# Mutating a helical minibinder against triosephosphate isomerase

The starting design is a 63-residue minibinder that rests its first two helices on a largely helical face of triosephosphate isomerase from Candidatus Kuenenbacteria. All structures and binding effects here are computed, and would need experiments to confirm them.

Target sequence: MNHKKRLIVANWKMKLSNRESINLAEEIVDRFAGMYLNERNIEMIICPSHISLAEVGKIVDRSPIKLGVQNIFYHNTGSYTGQISPAVAHELGAEYAIIGHSEFRKYGKDTNEDVHQKIKAALDNELVPIVCVGETFDEYHDKKTEVIIIDQVTKALEDIKLKENQRIVIAYEPVWVIGSGQAIRHNIVEYIIQIIIHTTIDLDQSFADKFQVIYGGSVDEKNINDFIIGNILTGVIVGNNSLKVDSFMKIVQNIKL

Starting binder: SKEDEEYIERIKSLLLRLSEDREFFERFFALLKKFFERNPGEEKDKVFERIKEFYEEVEKKLN

Binder Leu14, Leu18, Phe24, Phe28, Leu31, Leu32 and Phe35 lie along the target helix running through Asn187, Tyr191, Ile195 and His198. Around them, binder Arg17, Asp21, Glu23, Arg27 and Arg38 form salt bridges with target Glu190, Arg185, Lys143, Glu146 and Asp202, respectively. Each design mutates the parent, meaning the best binder so far.

## 1. Glu3 to Ala, Arg10 to Ser

Both positions are in helix 1, where Glu3 has no lasting target contact and Arg10 packs against target Ile232. These mutations make for a better predicted binder, which becomes the parent. Ala3 stays clear of the target, and Ser10 only grazes its Gln194 and Ile232. The contacts do not explain the gain.

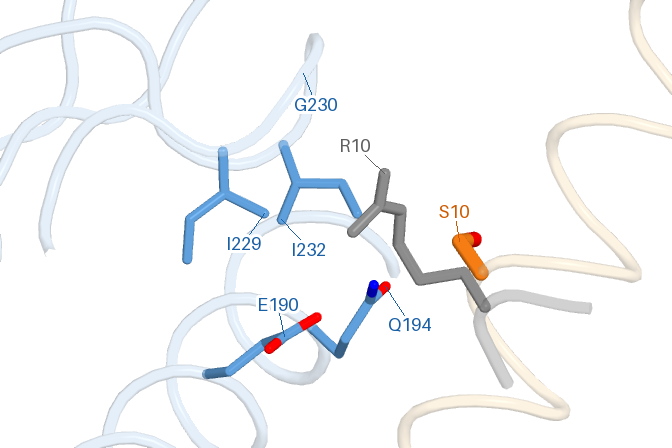
Arg10 to Ser near target Glu190, Gln194 and Ile232, with the old side chain gray, the new one orange and target residues blue. Throughout, dashed lines are the polar contacts of just the one model drawn; a bond that most other predictions lack is treated as absent in the text.

## 2. Leu18 to Thr, Leu31 to Met

Leu18, in helix 1, rests on target Asn187 and Tyr191, and Leu31, in helix 2, on Ile195. The variant is predicted to bind far worse, and no reliable complex emerges. Shorter, more polar threonine may cover the tyrosine poorly, though methionine could also contribute.

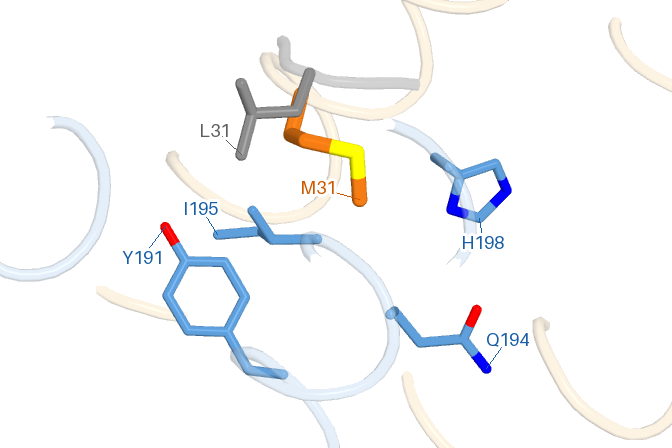
Leu31 to Met beside target Tyr191, Ile195 and His198.

## 3. Leu14 to Ile, Phe24 to Lys

Leu14, in helix 1, contacts target Asn187, Glu190 and Tyr191, while Phe24, in helix 2, lies against Ile188 and Tyr191. Predicted binding trails the parent's by far, with no dependable pose. Lysine probably suits this hydrophobic patch poorly, but its effect cannot be separated from isoleucine's.

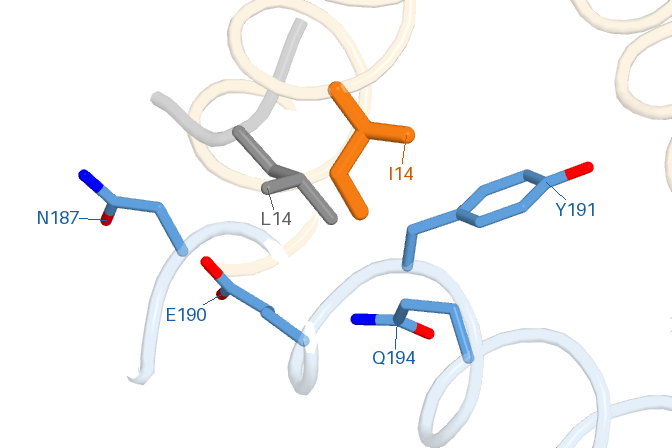
Leu14 to Ile beside target Asn187, Glu190 and Tyr191.

## 4. Ser10 to Asp, Leu31 to Gln

Ser10 brushes target Gln194 and Ile232, and Leu31 covers Ile195. The computed outcome is a large loss, and the binder's placement is uncertain. Glutamine would put a polar amide against a hydrocarbon side chain, and aspartate may be repelled by target Glu190.

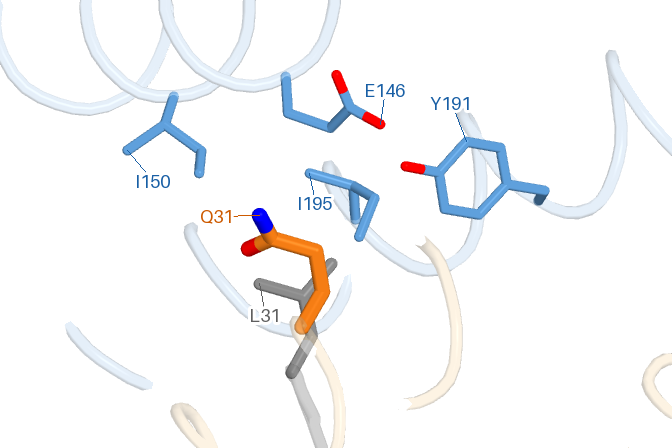
Leu31 to Gln beside target Ile150, Tyr191 and Ile195.

## 5. Arg17 to Tyr, Leu18 to Asp

Arg17, in helix 1, hydrogen-bonds to target Asn187 and pairs with Glu190, while Leu18 meets Asn187 and Tyr191. Binding is expected to fall sharply, and no credible pose is found. Tyrosine cannot keep the salt bridge, and burying aspartate against an aromatic ring is probably costly.

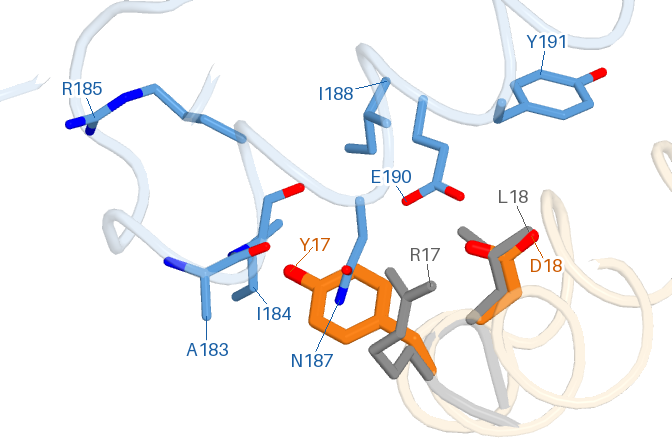
Arg17 to Tyr and Leu18 to Asp, overlaid on the parent's pose near target Asn187, Glu190 and Tyr191.

## 6. Leu14 to Ile, Asp45 to Glu

Leu14 touches target Asn187, Glu190 and Tyr191, whereas Asp45, in helix 3, has no persistent target contact. The pair yields a much worse predicted binder, without a trustworthy pose. Because the position 45 mutation is conservative, suspicion falls on isoleucine, whose branch near the backbone may spoil the fit.

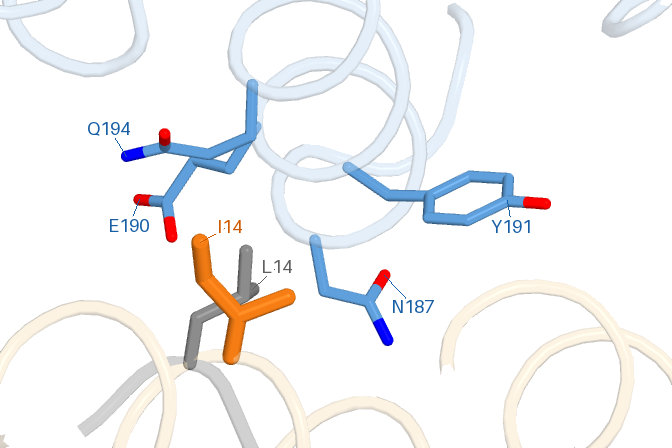
Leu14 to Ile with target Glu190, Tyr191 and Gln194.

## 7. Ile11 to Val, Leu14 to Met

Ile11, in helix 1, lightly touches target Gln194 and His198, a turn from where Leu14 meets Tyr191. The modelled interface binds far worse and has no well-defined arrangement. Position 14 may need leucine's shape as well as its hydrophobicity, although valine remains a possible cause.

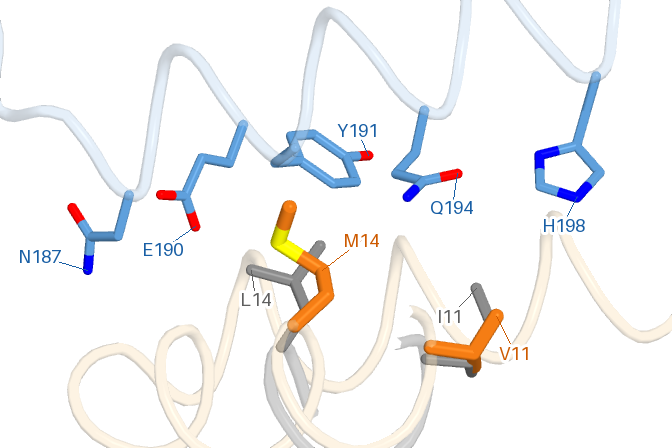
Ile11 to Val and Leu14 to Met near target Tyr191, Gln194 and His198.

## 8. Phe24 to Tyr, Asn39 to His

Phe24 sits against target Ile188 and Tyr191, and Asn39, in the loop after helix 2, hydrogen-bonds to Asp202. Predicted binding surpasses the parent's, so both mutations carry forward. Tyr24 keeps the packing and His39 the hydrogen bond. Both evidently suit their sites, but these unchanged contacts do not reveal which helps.

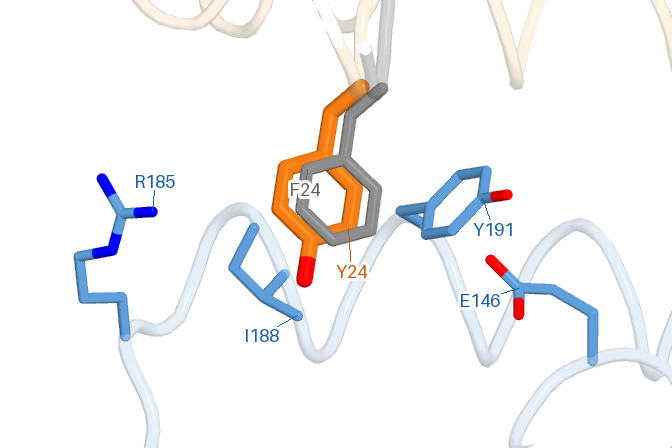
Phe24 to Tyr among target Arg185, Ile188 and Tyr191.

## 9. Arg17 to Asn, Tyr24 to Val

Arg17 pairs with target Glu190, and Tyr24 spans Ile188 and Tyr191. The predicted result is a heavy loss. Asn17 only skims Asn187, and Val24 keeps Tyr191 but loses Ile188. Binder Asp21 also loses its bridge to target Arg185, although binder Arg38 gains packing against Asp202. Both replacements seem too short to reach their former partners.

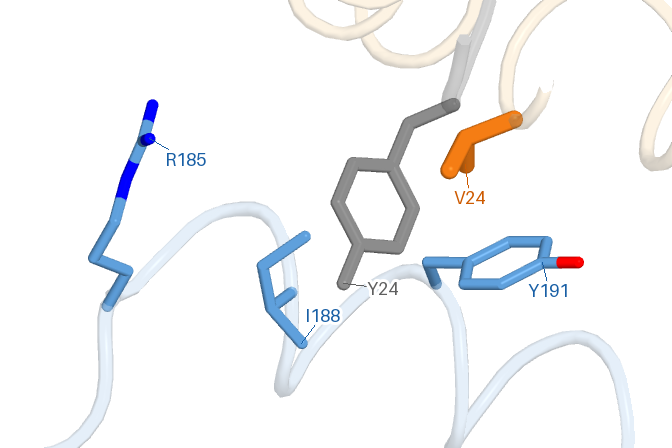
Tyr24 to Val beside target Ile188 and Tyr191.

## 10. Asp4 to Ile, Leu31 to Phe

Asp4, in helix 1, makes no sustained target contact, and Leu31 rests on target Ile195. Binding is expected to increase, and this design becomes the parent. Ile4 remains off the interface, while Phe31 reaches target Ile150, Ile195 and His198. Binder Glu23 also regains its salt bridge with Lys143. The larger ring plausibly fills a hydrophobic site more completely, though its contribution is not isolated.

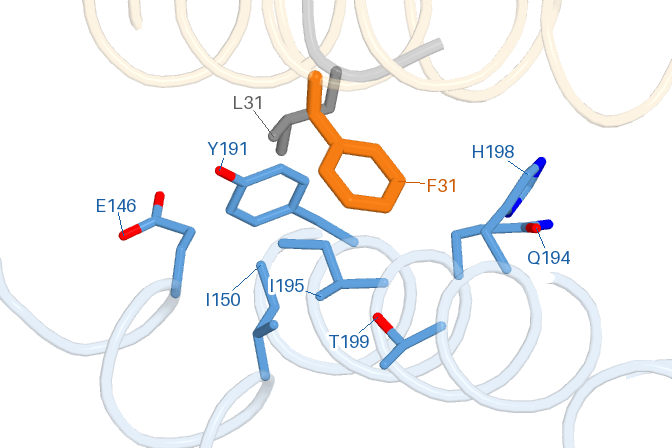
Leu31 to Phe among target Ile150, Ile195 and His198.

## 11. Leu18 to Val, Phe35 to His

Leu18 contacts target Asn187 and Tyr191, and Phe35, in helix 2, contacts His198 and Asp202. The mutations give a much weaker predicted binder. Val18 retains only Asn187 and His35 only His198, while binder Leu14 picks up Gln194. The smaller side chains probably leave the target helix less well covered.

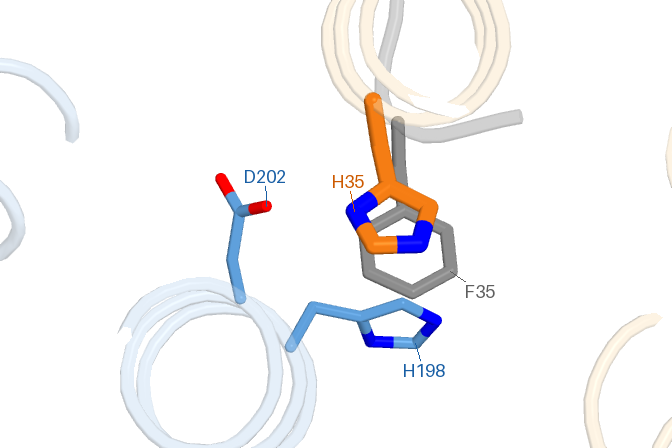
Phe35 to His beside target His198 and Asp202.

## 12. Leu18 to Met, Glu23 to Arg

Leu18 lies on target Asn187 and Tyr191, and Glu23, in helix 2, pairs with Lys143. This variant is computed to bind far worse. Met18 keeps only Tyr191, binder Arg17 stops packing against Asn187, and Arg23 has no stable target contact. The charge reversal likely turns attraction to Lys143 into repulsion.

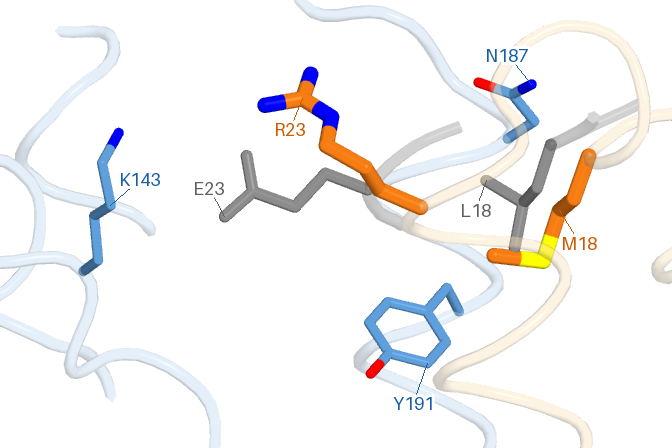
Leu18 to Met and Glu23 to Arg near target Lys143, Asn187 and Tyr191.

## 13. Leu18 to Met, Arg38 to Glu

Leu18 spans target Asn187 and Tyr191, and Arg38, late in helix 2, bridges to Asp202. Predicted binding falls well behind the parent's. Met18 again misses Asn187, and Glu38 disengages from the target, probably repelled by Asp202. Both Met18 designs also reverse a charge, so methionine's own cost is unknown.

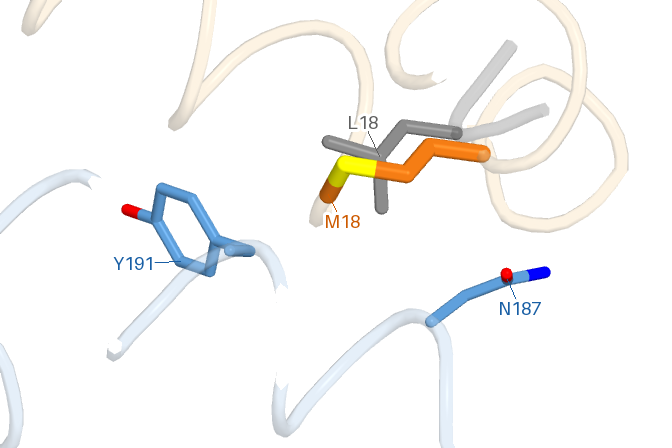
Leu18 to Met beside target Asn187 and Tyr191.

## 14. Arg17 to Tyr, Phe31 to Ala

Arg17 engages target Asn187 and Glu190, while Phe31 contacts Ile150, Ile195 and His198. The computed outcome is a large loss, with no convincing pose. Removing a salt bridge and emptying a hydrophobic site could each contribute.

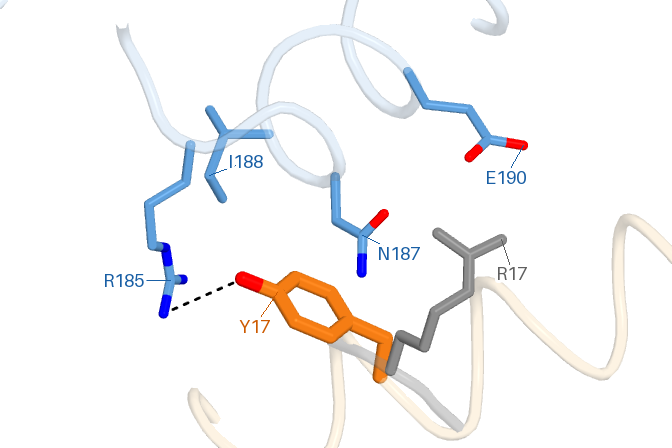
Arg17 to Tyr near target Asn187 and Glu190.

## 15. Phe31 to Tyr, Phe35 to Arg

Phe31 sits against target Ile150, Ile195 and His198, and Phe35 against His198 and Asp202. Binding is expected to decrease. Tyr31 keeps its packing and adds a hydrogen bond to His198. Arg35 contacts His198 and pairs with Asp202, but binder Arg38 loses that partner. The new bridge thus seems merely to replace an old one, and the hydroxyl may be costly to bury.

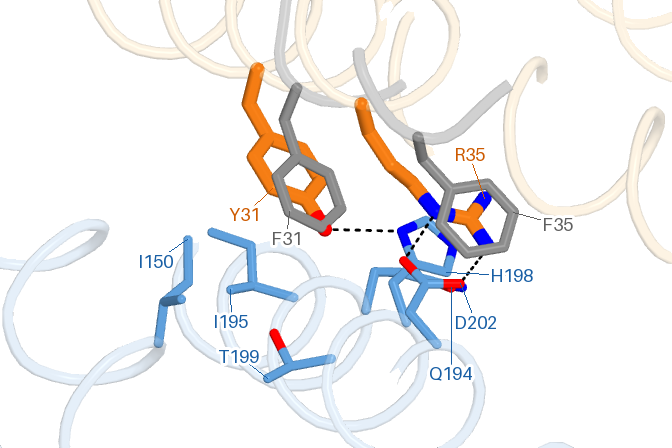
Phe31 to Tyr and Phe35 to Arg near target Ile150, His198 and Asp202.

## The best design and what the target favors

Design 10 is the best overall, with a confidently modelled interface and far better predicted binding than the start. It carries Ala3, Ile4, Ser10, Tyr24, Phe31 and His39.

Final binder: SKAIEEYIESIKSLLLRLSEDREYFERFFAFLKKFFERHPGEEKDKVFERIKEFYEEVEKKLN

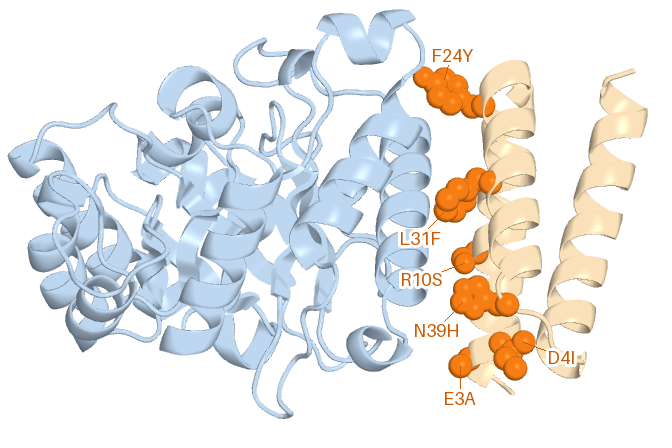
The final complex, with the target pale blue, the binder pale orange and side chains that differ from the start as orange spheres.

Because mutations come in pairs, individual preferences are inferred. The predictions favor a hydrophobic center, with binder Leu14, Leu18, Phe28 and an aromatic residue at 24 surrounding target Tyr191. They favor phenylalanine at 31, against target Ile150 and Ile195, and at 35, against His198. Binder Tyr7 and Leu32 also contact that histidine but, like Phe28, are never varied.

At the rim, the predictions favor complementary charges: binder Arg17, Arg27 and Arg38 opposite target Glu190, Glu146 and Asp202, and binder Asp21 and Glu23 opposite target Arg185 and Lys143. Position 39 suits a hydrogen-bond donor to target Asp202. They argue against replacing Leu14 or Leu18, even conservatively, against small or charged side chains in the center, and against removing or reversing the charges that pair with the target.